Scientist: The target is an invasion associated locus B family protein from Paracoccus.

Target sequence: MKKLGRISIWVMCIALPASSLVTPKAHAWELGKAADSAWTAESSDGIRLRFSCSRGTGRLSMMLTDLSKGADLSAPLASIEASESLMLTIQLPDGRTSRKPIASFNEQGSVAAEIPAGSFDLEAFANGQSLILEDVGTARALFRSGMKGTGAARLAFSERCGI

Starting minibinder: SEEEKKLEKILAKILAFIMKHSGDPEKAAAFLRKQLKSLTLEEMKKLFKMFQKYVRNTPFPPGSPEKKVLGKMLTRFENMVYLAELKEKAKKK

Predicted structure:
Amino acid sequence: MKKLGRISIWVMCIALPASSLVTPKAHAWELGKAADSAWTAESSDGIRLRFSCSRGTGRLSMMLTDLSKGADLSAPLASIEASESLMLTIQLPDGRTSRKPIASFNEQGSVAAEIPAGSFDLEAFANGQSLILEDVGTARALFRSGMKGTGAARLAFSERCGI
Amino acid sequence: SEEEKKLEKILAKILAFIMKHSGDPEKAAAFLRKQLKSLTLEEMKKLFKMFQKYVRNTPFPPGSPEKKVLGKMLTRFENMVYLAELKEKAKKK
């Protein structure tokens, strides 16, 4: 069997016009830890959502920042009535949802909140499939992401902040 | 050093203002923002660590109103430093 057909060397470079180097977006939420504090953050479409805590405060701090427009997130606050201005929705793998209205305020152009830890569904945060943050008044989505890595963040919040 | 003396004076002003206006955290936060305006990011970070050290070592009892307002201001200060970091990163982009 000596007919090793001449391997056509026209492995032409043109064989990849649709270069499918698109990797799946699989970024976990970033995580930072110190002795008595922790934070987790995720960026999507130029928007960054961060949760943080410090031991002894009993609170979870939330900050939403438009990285592409600097601190111009003040427009969402200006378009929102004064109370219960945001809705955090977490979809769980079993089809349930966890919804938390969040009163927010402007911090130098970013949207910020201080959430009592006992009122935040940390279990849904740890086990959620997707997260959306919406402006209640306009129903506009301000942020969406998967939740890979939030389980580790939940553990860090317990270990470093006691929540 | 001259930088440390500068930051110590600013810290003392911030702490005095927080304690005098402990019933109005938004006023204290506004004063904090005003004090930070003229500082570089490096100076803000140093001042934050000095503030954090003060809060950790404060003579006020755990759970006291004084300790609670200092903890709230510590969180607000951290957020301001974080936002300043993001803005600096955006300028270099």

All structures and outcomes here are a model's predictions, not laboratory measurements.

What does Leu83Phe do in the binder's fourth helix?

Colleague: It makes the design less likely to bind, by the model. Leu83 rests against the target's Glu107 and Gln108, and the mutant cannot be placed reliably. The ring may be too bulky there.

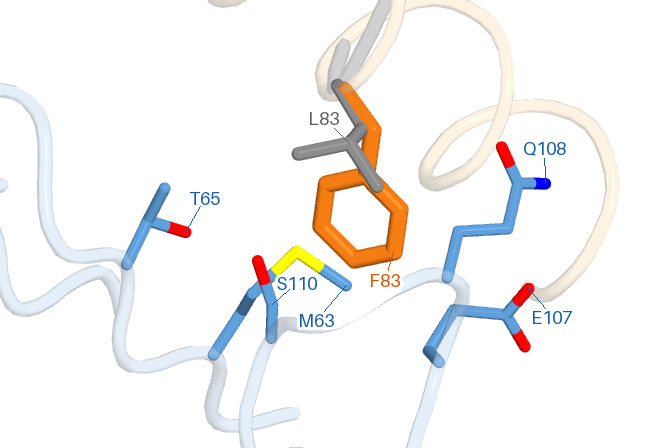
Leu83Phe overlaid on the earlier pose, with the old side chain gray, the new one orange, and target Met63, Thr65, Glu107, Gln108 and Ser110 blue. Each close-up shows one of several predicted models, with close polar atoms joined by dashes; the text goes by what most predictions agree on, which may be fewer bonds.

Scientist: And Arg76Lys, in the same helix?

Colleague: Binding becomes far less likely in the prediction. Arg76 lies against target Phe105 and forms a salt bridge with Glu107, while the mutant has no dependable pose. Lysine keeps the charge, so arginine's reach or flat tip probably matters.

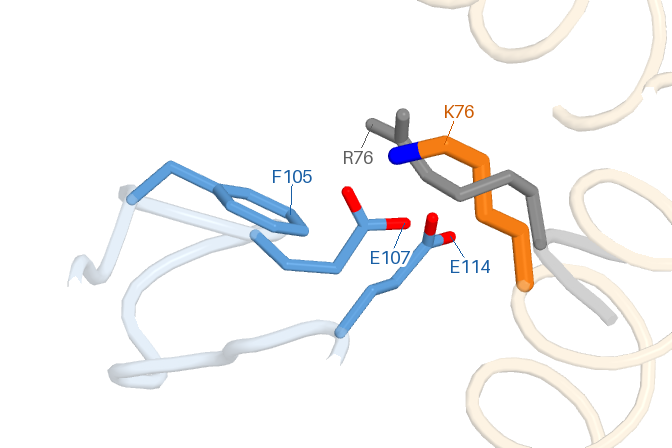
Arg76Lys beside target Phe105, Glu107 and Glu114.

Scientist: What about Tyr82Phe, further along?

Colleague: The model finds it far less likely to bind. Tyr82 hydrogen-bonds to target Arg48 and touches Arg50 and Met63. Without the hydroxyl the pose is uncertain, suggesting that the polar link to Arg48 matters.

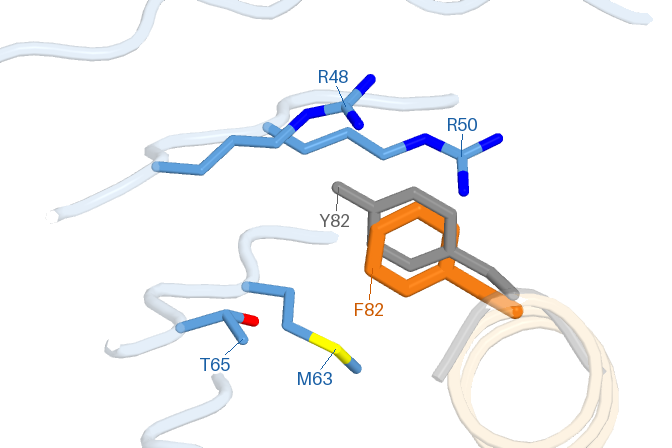
Tyr82Phe with target Arg48, Arg50, Met63 and Thr65.

Scientist: How does Gly71Val fare, earlier in that helix?

Colleague: It is far more likely to bind, by the model, and becomes the current lead. Glycine had no lasting contact, whereas valine meets target Thr57 and Arg59, perhaps filling a gap and stiffening the helix. Binder Arg56 also reaches target Asp36 and Arg55, and binder Lys67 bonds to the target's Gly56 backbone. Binder Asn79 and Met80 let go of target Ser61 and Glu107, respectively.

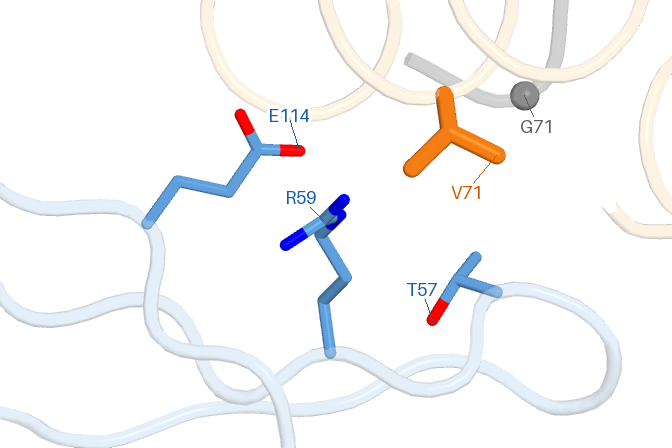
Gly71Val near target Thr57, Arg59 and Glu114.

Scientist: With Val71 in place, what does Arg76Lys do?

Colleague: Again, the predicted chance of binding falls steeply. Arginine still engages target Phe105 and Glu107 in the current lead, and lysine leaves the placement unresolved.

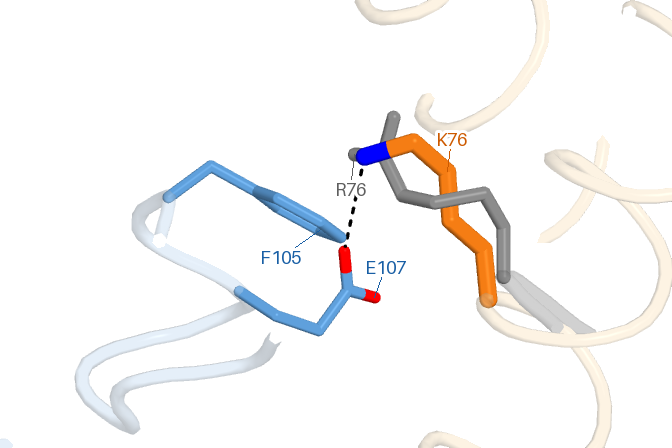
Arg76Lys next to target Phe105 and Glu107.

Scientist: And Gln52Leu, in the third helix?

Colleague: The model rates it more likely to bind, so it becomes the current lead. A hydrogen bond to target Ser54 gives way to packing against that residue, and binder Asn79 regains its bond to target Ser61. A better fit may outweigh binder Arg56 now sitting near the target's similarly charged Arg55.

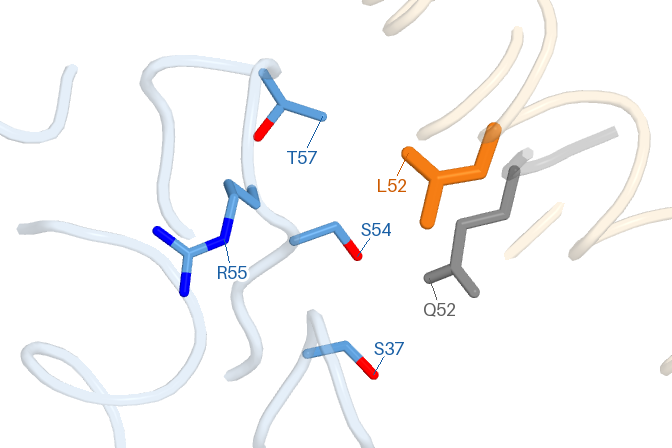
Gln52Leu among target Ser37, Ser54, Arg55 and Thr57.

Scientist: What happens with Tyr82Glu?

Colleague: It is about as likely to bind, by the model, and the current lead stays. Glutamate forms salt bridges with target Arg48 and Arg50 and still touches Met63, so the ring seems dispensable. Packing grows elsewhere, but binder Arg76 and Asn79 lose some contact with target Glu107, possibly cancelling the gain.

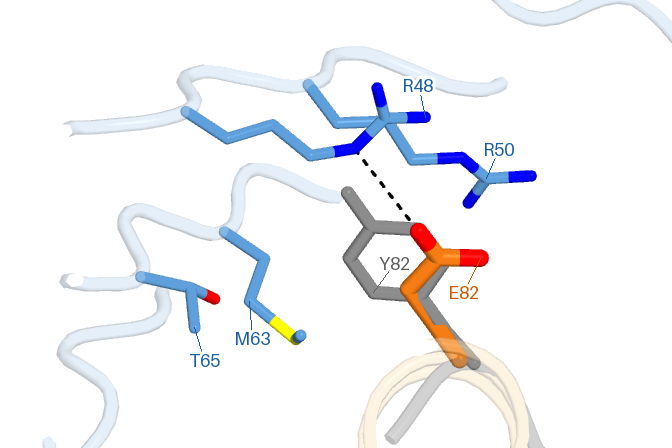
Tyr82Glu with target Arg48, Arg50, Met63 and Thr65.

Scientist: What about Gly63Asp, in a binder loop?

Colleague: The predicted likelihood of binding hardly moves, so it isn't kept. Neither residue holds a contact with the target.

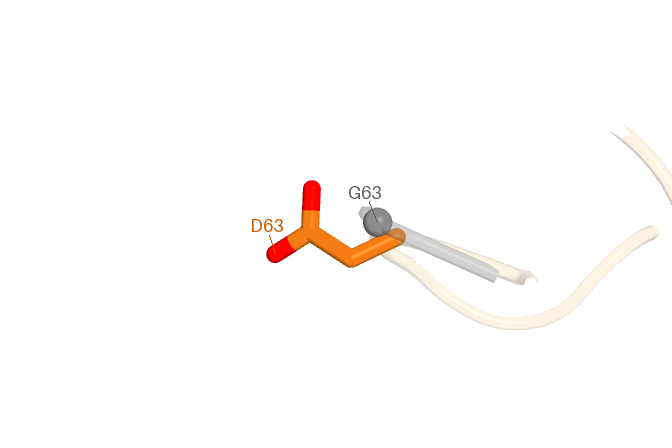
Gly63Asp, with no target residue near enough to draw.

Scientist: And Glu78Gln + Glu88Asp + Lys91Glu, all in the fourth helix?

Colleague: That mutant is far less likely to bind, by the model. Gln78 keeps the hydrogen bond to target Ser52 but loses the salt bridges to Arg50 and Arg59, and binder Lys67 loses its backbone bond. Binder positions 88 and 91 have no steady contacts either way. The missing charge at 78 is a plausible cause, though it isn't isolated.

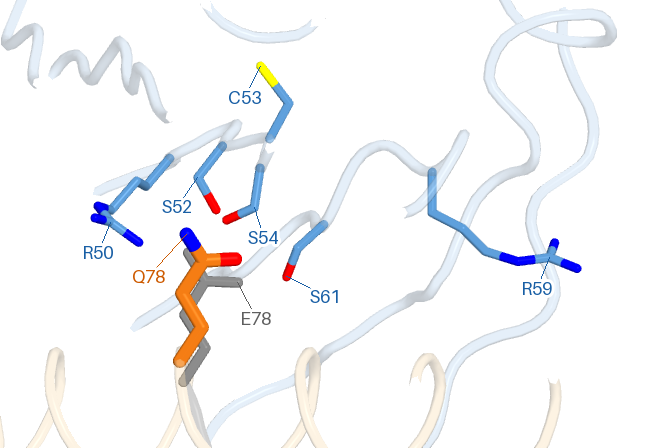
Glu78Gln near target Arg50, Ser52 and Arg59.

Scientist: How about Arg56Gln + Glu78Asp + Tyr82Glu?

Colleague: Binding is predicted to be more likely, and all three join the current lead. Gln56, in the third helix, gives up a salt bridge to target Asp36 but removes a positive charge beside Arg55 and bonds to that residue's backbone. Asp78 holds target Arg50 and Ser52, though not Arg59, while Glu82 pairs with target Arg48 and Arg50. A more negative binder plausibly suits this arginine-rich surface, but no single replacement can take the credit.

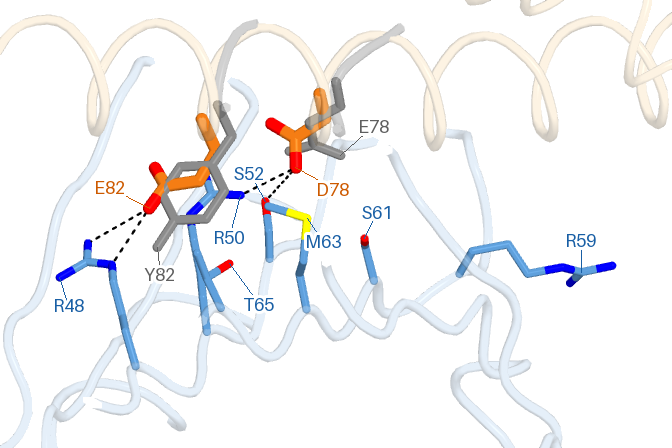
Tyr82Glu + Glu78Asp with target Arg48, Arg50, Ser52, Arg59 and Met63.

Scientist: What does Arg33Ala + Phe48Trp + Arg76Tyr do?

Colleague: It leaves the design far less likely to bind, by the model. Ala33, in the second helix, loses target Glu107 and Gln108. Tyr76 keeps its packing, but neither position now forms a salt bridge to Glu107, which may explain the drop. Trp48, in the third helix, meets target Ser37 where phenylalanine grazed Ser54. Binder Asn79 and Leu86 also lose contacts.

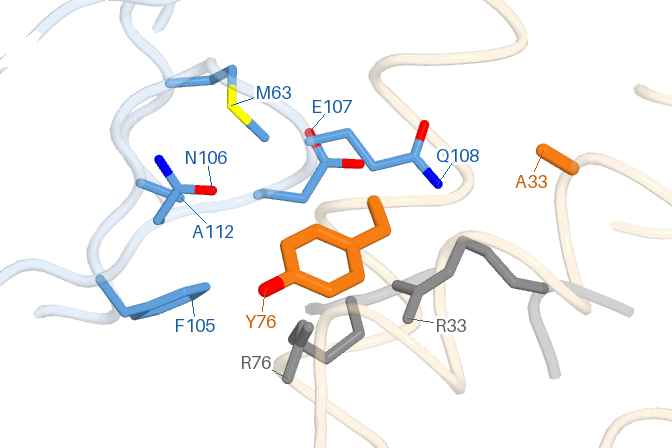
Arg76Tyr + Arg33Ala around target Phe105, Glu107 and Gln108.

Scientist: And Arg33Lys alone?

Colleague: The modelled chance of binding drops sharply. Arg33 pairs with target Glu107 and leans on Gln108, but lysine yields no trustworthy pose. As at binder position 76, charge alone appears insufficient.

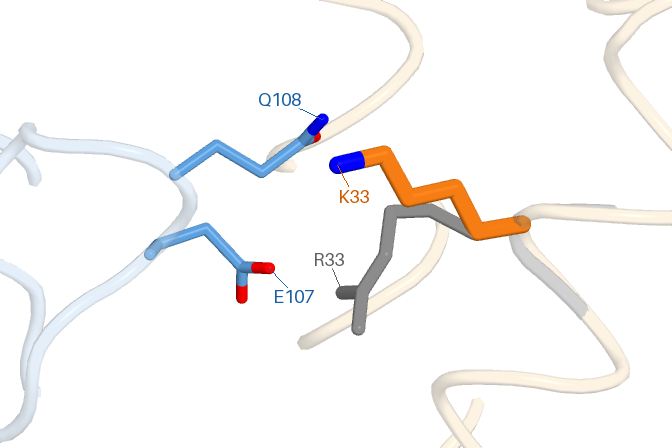
Arg33Lys overlaid on the earlier pose, beside target Glu107 and Gln108.

Scientist: What about Glu82Gln + Leu86Ile + Lys87Gln, late in the fourth helix?

Colleague: Far less likely to bind, according to the model. Gln82 keeps its packing but loses the salt bridges to target Arg48 and Arg50. Ile86 trades target Arg48 for Leu73, and Gln87 gains contacts with target Ala71 and Leu73. Those loop contacts apparently cannot make up for the lost charge pairing.

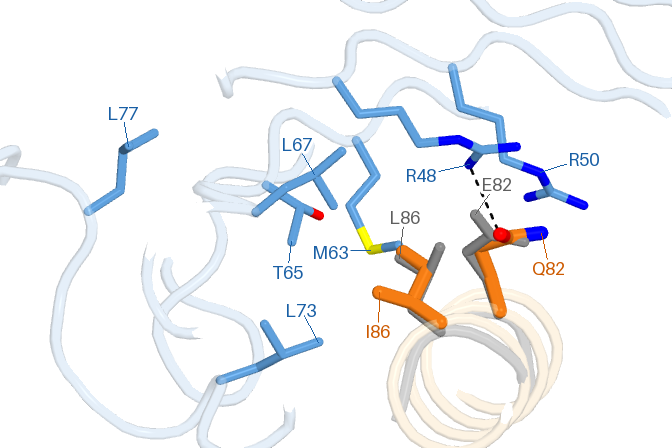
Leu86Ile + Glu82Gln with target Arg48, Arg50, Thr65, Leu67 and Leu73.

Scientist: And Arg33Lys + Asp78Asn + Glu82Trp?

Colleague: The model judges it less likely to bind. Lys33 still touches target Gln108, Asn78 bonds to target Ser52, and Trp82 lies across target Arg48, Arg50 and Met63, but the salt bridges from these positions vanish. The contacts don't explain why this costs less than Arg33Lys alone.

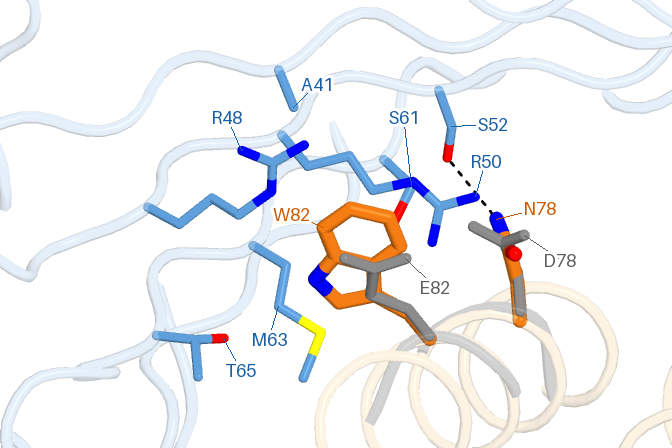
Glu82Trp + Asp78Asn near target Arg48, Arg50, Ser52 and Met63.

Scientist: How does Lys72His fare, in the fourth helix?

Colleague: Its predicted chance of binding is essentially unchanged, so the current lead stands. Lysine only brushed target Glu114, while histidine hydrogen-bonds to it and touches Phe105. Binder Gln56 also bonds to target Asp36, yet these additions bring no evident benefit.

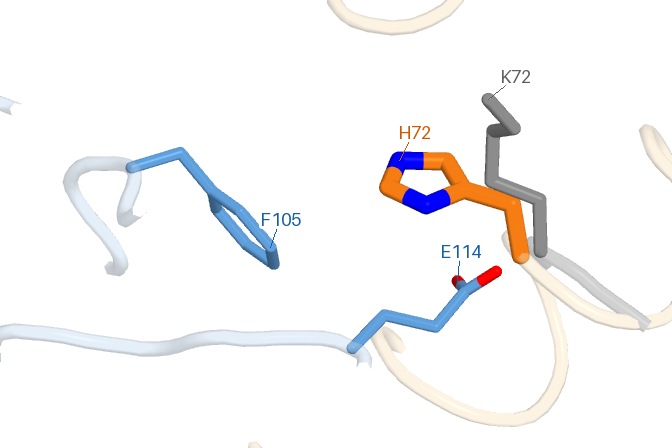
Lys72His beside target Phe105 and Glu114.

Scientist: What of Arg33Lys + Leu52Phe + Arg76Gln?

Colleague: By the model, it is much less likely to bind. Both arginines that paired with target Glu107 are gone, and no reliable pose emerges. Their loss could suffice, so the effect of a larger residue by target Ser54 is unclear.

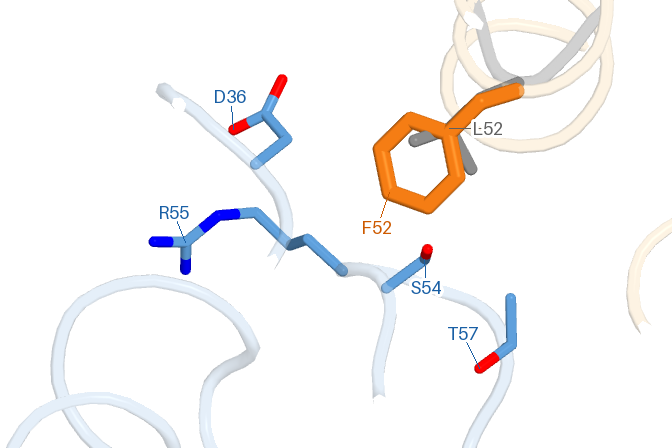
Leu52Phe overlaid on the earlier pose, near target Asp36, Ser54, Arg55 and Thr57.

Scientist: And Arg33Leu + Asn79Tyr + Glu82Ile?

Colleague: The computed likelihood of binding falls a long way. In the current lead, Asn79 hydrogen-bonds to target Ser61 and Glu107, while binder Arg33 and Glu82 supply salt bridges. The mutant has no clear placement, perhaps because more hydrophobic side chains leave those polar partners unsatisfied.

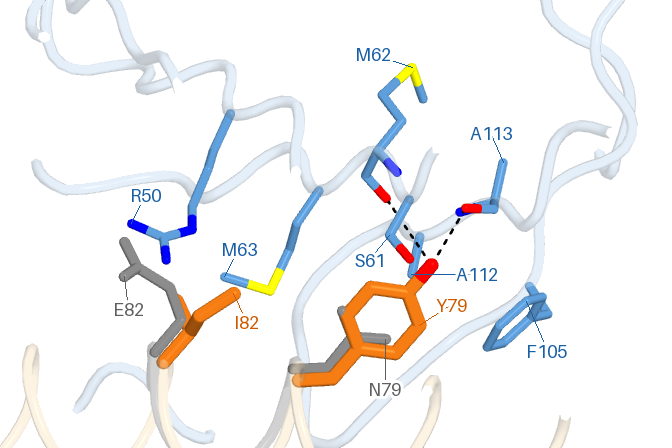
Asn79Tyr + Glu82Ile among target Arg50, Ser61, Met63 and Phe105.

Scientist: What does Leu74Asn do in the fourth helix?

Colleague: It is roughly as likely to bind, by the model, and isn't carried forward. Leucine skimmed target Thr57, whereas asparagine rests against it and hydrogen-bonds to Ser54. The new bond may only repay the cost of taking a polar group out of water.

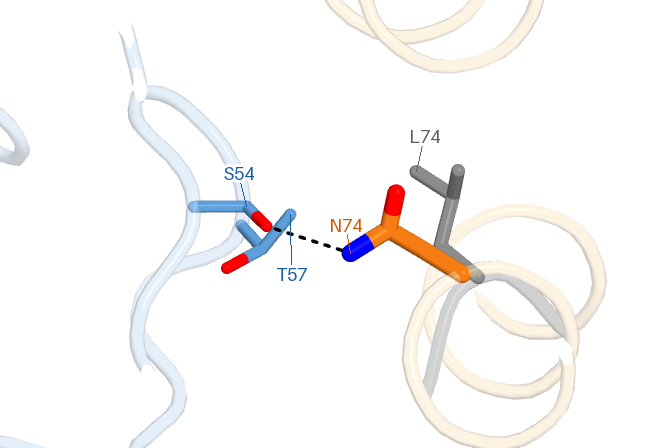
Leu74Asn with target Ser54 and Thr57.

Scientist: Which design comes out best overall?

Colleague: The one carrying Gln52Leu + Arg56Gln + Gly71Val + Glu78Asp + Tyr82Glu. The model is confident in its interface and finds it far more likely to bind than the start.

Final sequence: SEEEKKLEKILAKILAFIMKHSGDPEKAAAFLRKQLKSLTLEEMKKLFKMFLKYVQNTPFPPGSPEKKVLVKMLTRFDNMVELAELKEKAKKK

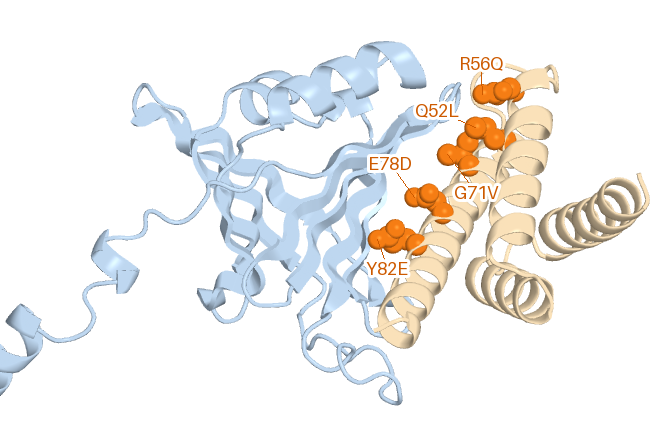
The final complex, with the target pale blue, the binder pale orange and side chains changed from the start as orange spheres.

Scientist: So what does this target want from a binder?

Colleague: The predictions favor matching its two oppositely charged patches. Arginines at binder positions 33 and 76 hold target Glu107 and lie against Gln108 and Phe105. Acidic residues at binder 78 and 82 face target Arg50 and Arg48, although tyrosine at 82 does about as well as glutamate.

They also favor valine over glycine at binder 71, against target Thr57, and leucine at binder 52, against target Ser54. The best design has a neutral Gln56 beside target Arg55 and retains its own Asn79, Leu83 and Leu86 for hydrogen bonds and packing, though most of these were only varied in groups.

The predictions argue against lysine in place of either key arginine, phenylalanine at binder 82 or 83, and combinations that strip the acidic charges. Extra polar contacts at binder 72 or 74 bring no clear predicted gain.